Designing a minibinder against a DUF86 domain protein

A phenylalanine on one of the target's helices is the hub of this binding site, with side chains from two binder helices gathered around it. The target is a DUF86 domain-containing protein from an Actinomycetota bacterium, and the binder has 76 residues. All structures and binding effects here are predicted by computation, not measured.

Target sequence: MSWTISELRAELAQGDELMTTAISGGVEAFIANQADQDVVAWRLYRIAEGTCQLASEARGQYPTVAWPELRKLRNRLAHHFRTINPVFIFVYSAMDVPKMRHALRETTAP

Starting binder: MHPFIVKLLSLVRQWEVEKAKADALKAAGAEKHRAAIEAVEAVMDELRRQSHETMDDYYRDEDGPNAAVLLGEDNQ

Folding the sequences together gives this model.
């Protein structure tokens, strides 16, 4: 059962405020706050899982999204969640998620 | 502690500085905020690239940390 792009967008929208709030104090505050780390890790996992559940033709329509890196992220969160350094998930939520969100919106912009 | 993490943190801090500069220019209505946004985007792209490379070096994709234990490192 494949996800649609619409379902992936919904997952991004649901997580956006939570992740933005969790990282808003900067990287040092994030490293010191386990609760914020847990929020970001869980929301990143949901997004990464969603990218893995998309049909391949849907992924091809958004070539600027880093699909292989999101698959790697999903695997690492699923298999190594106890050892993942919080700096990695900070960077994903601060850099990769906004870029993916913008890329998924560009097909609706003329 | 980990050299890869130290470098990554340095880039994150650089990004935070550039973002604060760009945000201040936008808030002030400065006509030059476009150039500041481009600088932020350049740092973001480099940070993303280095984070992906560092994570790849830090963790094996399919094998995980347990499978990354040195098996046969002194093998003939």
């Amino acid at each position: 059962m494949s996800w649609t792009i619409s379902e992936l967008r919904a997952e991004l929208a649901q997580g956006d405020e939570l992740m933005t709030t969790a990282i808003s104090g900067g990287v040092e505050a994030f490293i010191a706050n386990q609760a914020d780390q847990d929020v970001v890790a869980w929301r990143l996992y949901r997004i990464a899982e969603g990218t893995c559940q998309l049909a391949s033709e849907a992924r091809g329509q958004y070539p600027t999204v880093a699909w292989p890196e999101l698959r790697k992220l999903r695997n690492r969160l699923a298999h190594h969640f106890r050892t993942i350094n919080p700096v990695f998930i900070f960077v994903y939520s601060a850099m990769d998620v906004p870029k993916m969100r913008h890329a998924l919106r560009e097909t609706t912009a003329p | 502690m980990h050299p890869f993490i130290v470098k990554l943190l340095s880039l994150v801090r650089q990004w935070e500085v550039e973002k604060a500069k760009a945000d201040a220019l936008k808030a002030a209505g400065a006509e030059k905020h476009r150039a500041a946004i481009e600088a932020v985007e350049a740092v973001m792209d480099e940070l993303r690239r280095q984070s992906h490379e560092t994570m790849d070096d830090y963790y094996r994709d399919e094998d995980g940390p347990n499978a990354a234990v040195l098996l046969g490192e002194d093998n003939q």

That phenylalanine is the target's Phe88. Together with Val27, Val87, Phe90, Val91, Tyr92 and Met95, it forms a largely nonpolar surface for the binder's first and second helices. Charged target residues, including Glu28, Lys72, Arg76, Asp96 and Lys99, line the edges. Each step mutates the binder and compares the result with the baseline, the best design so far.

The first step combines R48K and Y59R, and the design ranks worse. In the second helix, Arg48 lies against the target's Met95, Asp96 and Lys99, while Tyr59 contacts Arg76, His80, Ile84 and Phe88 and hydrogen-bonds to the Asn85 backbone. The variant's pose is uncertain. Replacing a well-packed ring with a positive charge near Arg76 could be costly, but the mutations cannot be separated.

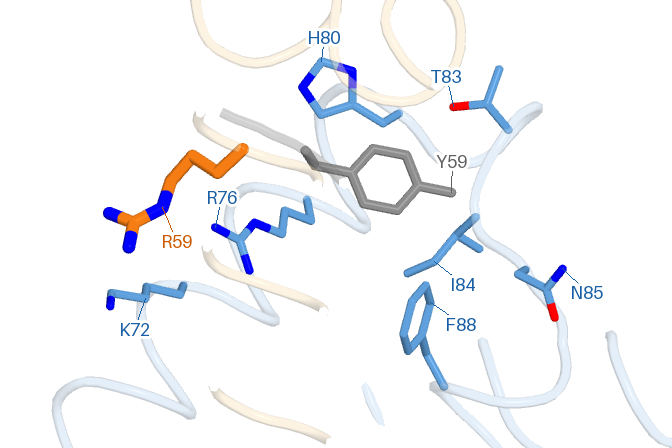
Y59R overlaid on the earlier pose near target Arg76, His80 and Phe88, with the old side chain gray, the new one orange and target residues blue. In every panel, a dashed line is a polar contact in that particular model; the text goes by what most predictions agree on, which may be fewer bonds.

L47F also ranks lower. Leu47, in the second helix, rests on the target's Val91 and Met95. Phenylalanine is equally at home among nonpolar groups, so shape may be the difficulty, although no reliable pose is available to show it.

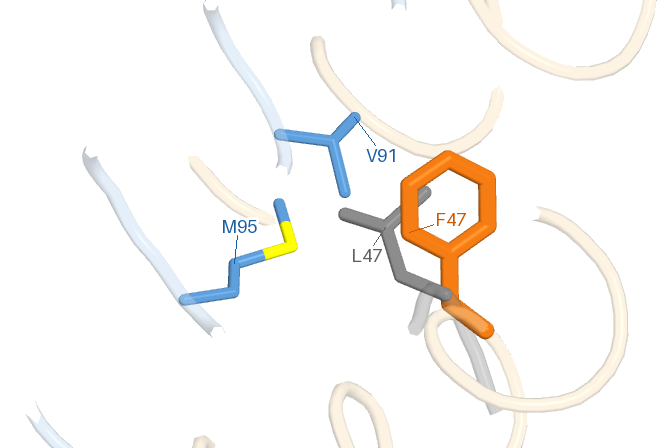
L47F beside target Val91 and Met95.

With L9M and M55F, the ranking is about the same. Leu9 in the first helix touches the target's Val27 and Val87, and Met55 in the second touches Arg76, Phe88 and Tyr92. Both replacements preserve nonpolar character, but their contacts cannot be placed with confidence. The baseline stays.

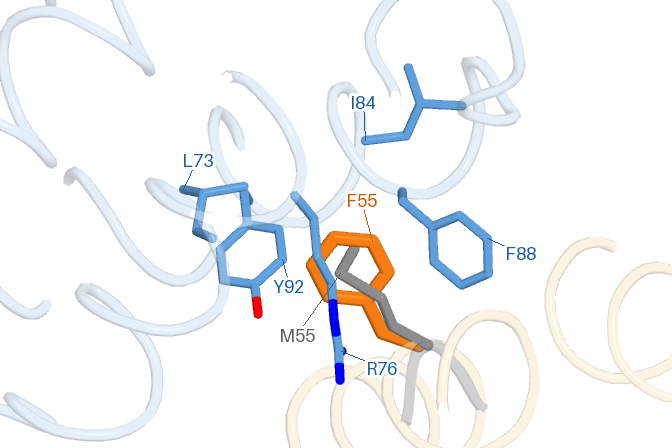
M55F near target Arg76, Phe88 and Tyr92.

L9E with D61Y is predicted to bind worse. Asp61 has no lasting target contact, whereas glutamate at position 9 would bring a charge to the two target valines that leucine covers. That mismatch is a plausible cause, though the pose is unresolved and D61Y may contribute.

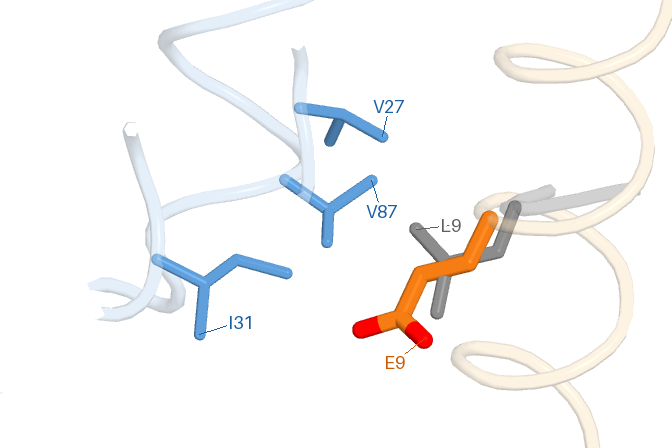
L9E near target Val27, Ile31 and Val87.

Y58K leaves the ranking essentially unchanged. Tyr58, in the second helix, leans on the target's Phe88; lysine only grazes Thr83, while the binder's Asp63 picks up a contact with Lys72. This particular ring seems dispensable, but with no gain the mutation is not kept.

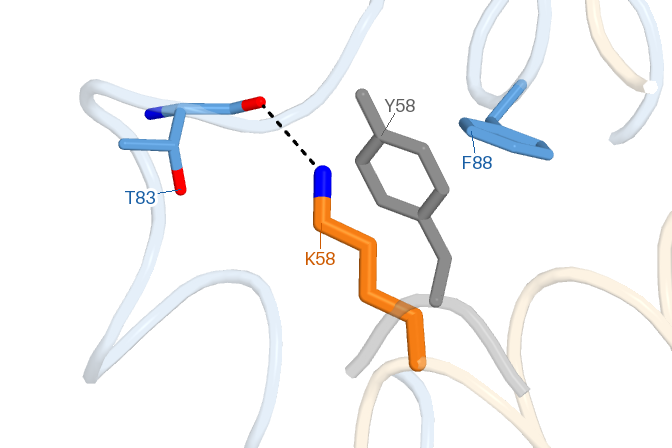
Y58K with target Thr83 and Phe88.

The pair L47M and R60Q ranks worse. Arg60 makes no persistent contact with the target, and the variant yields no trustworthy pose. Both replacements of Leu47 have now appeared in poorer designs, suggesting that leucine's compact branch suits the target's Val91 and Met95, though R60Q clouds this comparison.

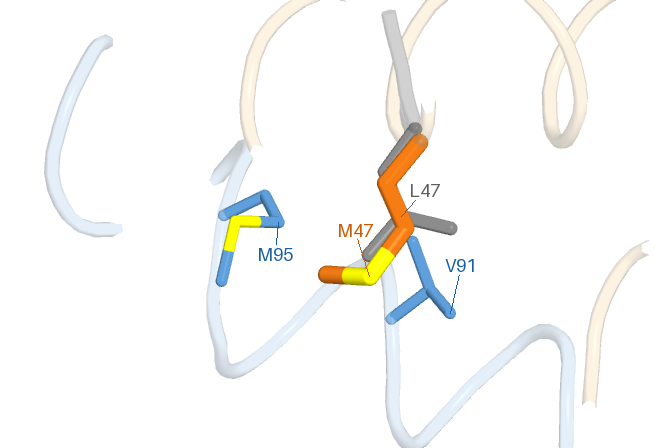
L47M beside target Val91 and Met95.

L9M with D61N ranks level with the baseline. Met9 retains leucine's contacts with the target's Val27 and Val87 and also reaches Ile31, while position 61 remains unengaged. Position 9 appears to accept another nonpolar side chain without profiting from the extra reach. The starting design remains the baseline.

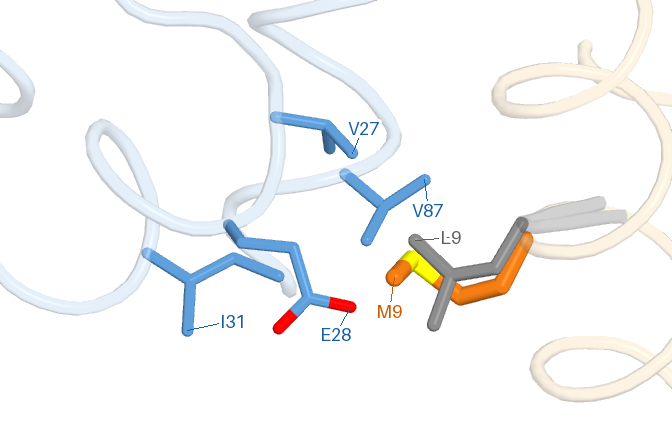
L9M near target Val27, Ile31 and Val87.

E62R together with L70F ranks better. Neither original residue holds a steady target contact. Now Arg62, in the second helix, lies against the target's His80, and Phe70, in the third, meets Asn75. The broad, flat ends of these side chains may extend the interface, though their separate contributions are unknown here. Both enter the baseline.

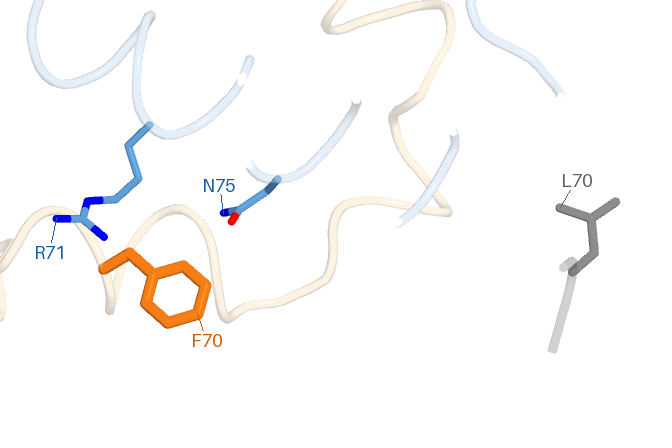
L70F near target Arg71 and Asn75, with the old binder overlaid on the new pose.

L8F is predicted to bind far better. Leu8, in the first helix, sits on the target's Val87 and Phe88; phenylalanine keeps both and adds Val91. The pose shifts, bringing binder Glu16 against target Phe90 and binder Asp45 into a salt bridge with Lys99, while a few first-helix contacts lapse. The gain may reflect this reseating as much as the ring itself. Phe8 is carried forward.

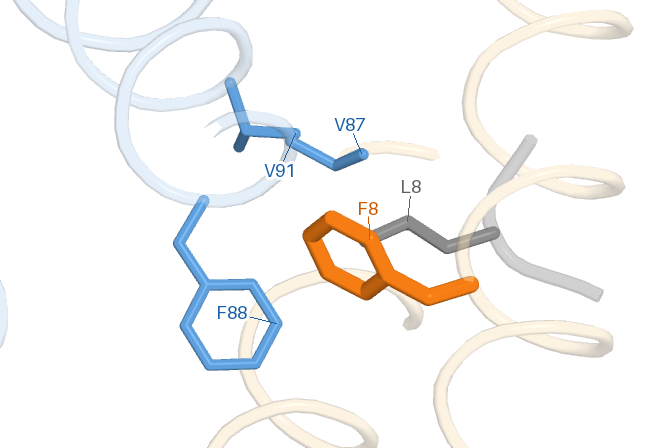
L8F against target Val87, Phe88 and Val91.

R13W with Q76Y ranks lower. Arg13, in the first helix, forms a salt bridge with the target's Glu28, which tryptophan cannot replace; it merely brushes Val27 and Glu28. At the binder's tail, Gln76 rests on target Arg71, but tyrosine makes only glancing contacts. Either loss could explain the decline.

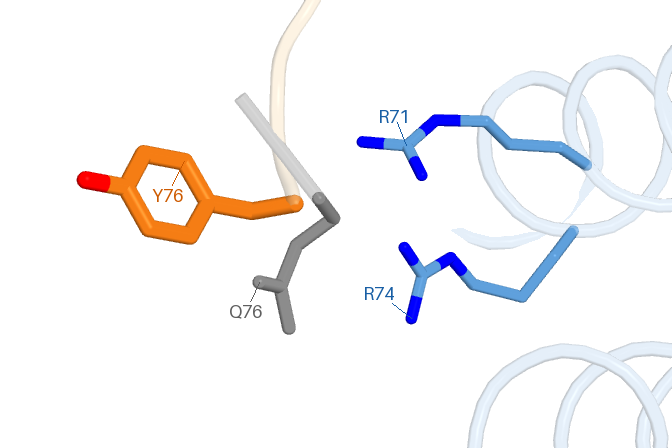
Q76Y near target Arg71 and Arg74.

The step combining L71K and N75D ranks worse too. Binder Leu71 in the third helix and Asn75 in the tail only skim the target, and their replacements make no steady contact. Nearby, binder Val69 and Phe70 lose backbone hydrogen bonds to the target's Asn75 and Arg76. The new charges may unsettle this end of the binder.

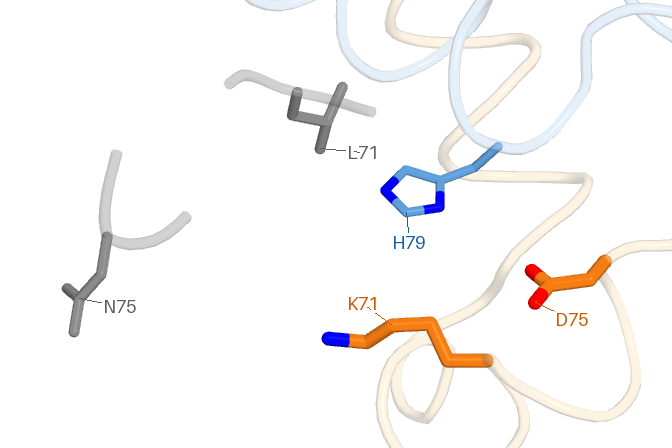
N75D and L71K with target His79, the old binder overlaid on the new pose.

F8L with D74Q ranks higher and becomes the baseline. The restored Leu8 touches the target's Val87, Phe88 and Val91, just as phenylalanine does, so the ring is not required for those contacts in this background. In the tail, Asp74 gives up a salt bridge with target Arg71 and a hydrogen bond to Asn75, which Gln74 barely reaches. Elsewhere, binder Leu9, Val12 and Met55 gain contacts with Val27, Met95 and Val91, respectively. Closer nonpolar packing may outweigh the polar losses, but neither mutation can take sole credit.

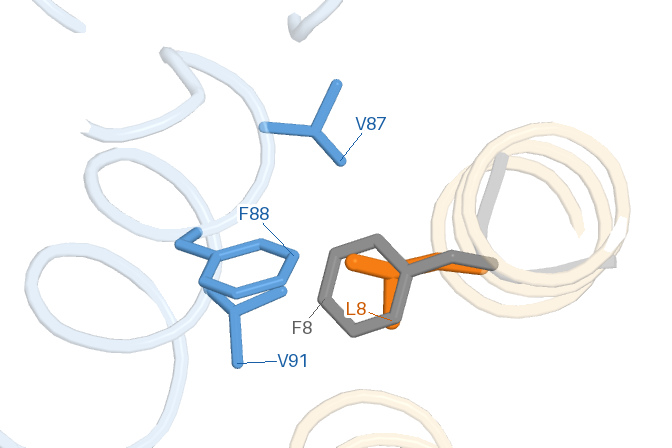
F8L against target Val87, Phe88 and Val91.

F70Y makes little difference to the ranking. In the baseline, Phe70 lies against the target's Arg76, His79 and His80, with a backbone hydrogen bond to Arg76. Tyrosine preserves all this and adds a hydrogen bond to His80, perhaps gaining little over bonding with water. Phe70 stays.

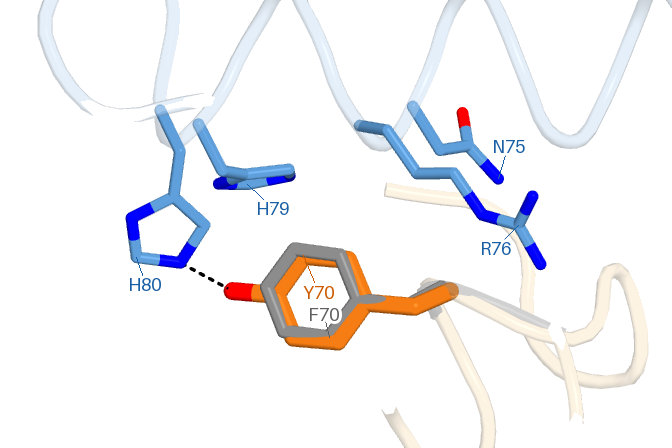
F70Y near target Arg76, His79 and His80.

F70L with L71M ranks far worse. Leu70 loses the ring's packing and the backbone hydrogen bond, retaining only faint contact with the target's Asn75 and His80. Met71 engages Arg76 more fully than leucine does, without rescuing the design. Given that tyrosine is tolerated, position 70 probably favors a flat ring against the histidines and arginine, although L71M may share the blame.

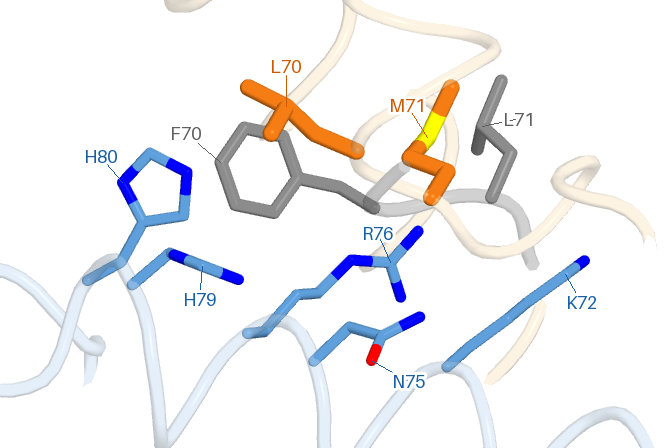
F70L and L71M near target Asn75, Arg76, His79 and His80.

R62Q alone is predicted to bind far worse. Arg62 both packs against and hydrogen-bonds to the target's His80, whereas the shorter glutamine just grazes Thr83. The pose shifts, and binder Leu8 and Val12 lose Val91 and Met95 as other contacts form. Arginine appears to anchor this edge in a way that neither glutamine nor the original glutamate does.

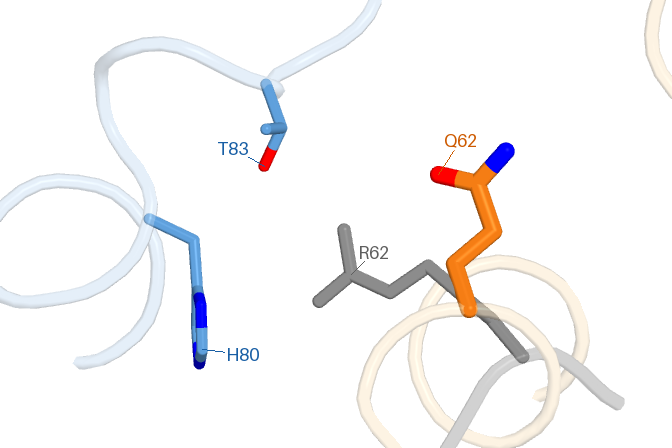
R62Q with target His80 and Thr83.

E16F also ranks far lower. Glu16, in the first helix, contacts the target's Gly26, Val27 and Phe90 and hydrogen-bonds to the Val27 backbone. Phenylalanine keeps only Gly26, and more distant hydrogen bonds from binder Arg48 and Val69 disappear. Despite the nonpolar neighbors, this spot probably needs a hydrogen-bond acceptor for the target's backbone.

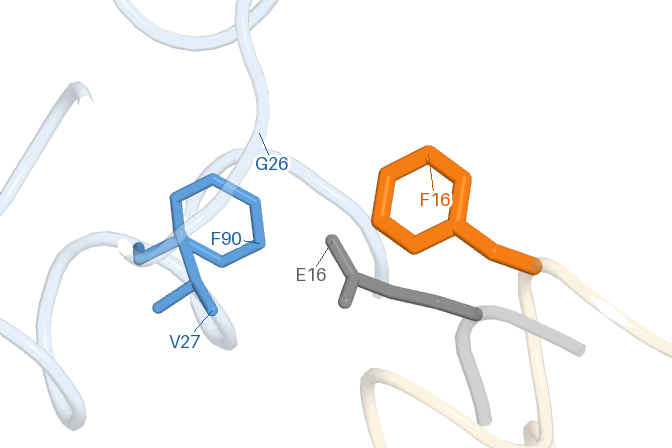
E16F near target Gly26, Val27 and Phe90.

The best design overall carries E62R, L70F and D74Q, with position 8 back at leucine. It ranks far better than the start, and its interface is predicted with confidence.

Final binder: MHPFIVKLLSLVRQWEVEKAKADALKAAGAEKHRAAIEAVEAVMDELRRQSHETMDDYYRDRDGPNAAVFLGEQNQ

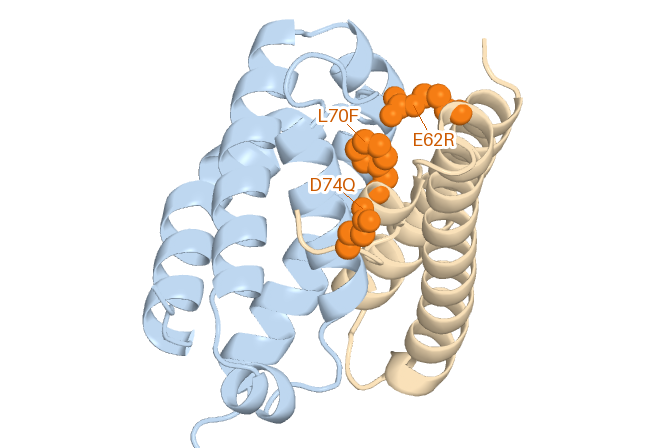
The final complex, with the target pale blue, the binder pale orange and side chains that differ from the start as orange spheres.

The predictions favor a nonpolar center with specific anchors around it. Binder Ile5, Leu8, Leu9, Val12, Trp15, Met55 and Tyr59 cover the target's surface around Val27, Phe88 and Met95. Position 9 tolerates methionine, and position 58 can do without its ring. At one edge, the models favor glutamate at 16 for the target's Val27 backbone and arginine at 13 for Glu28. At the other, they favor arginine at 62 for His80 and an aromatic ring at 70 for Arg76, His79 and His80. Salt bridges from binder Asp45, Arg48 and Asp56 to target Lys99, Asp96 and the Lys72/Arg76 pair complete the modeled rim.

The clearest changes to avoid are glutamine at 62 and phenylalanine at 16 or 47. Paired mutations also caution against a charge at 9 or 59, removing the ring at 70, and adding charges at 71 and 75. On this target, the predictions favor preserving the anchors over adding bulk or an extra hydrogen bond.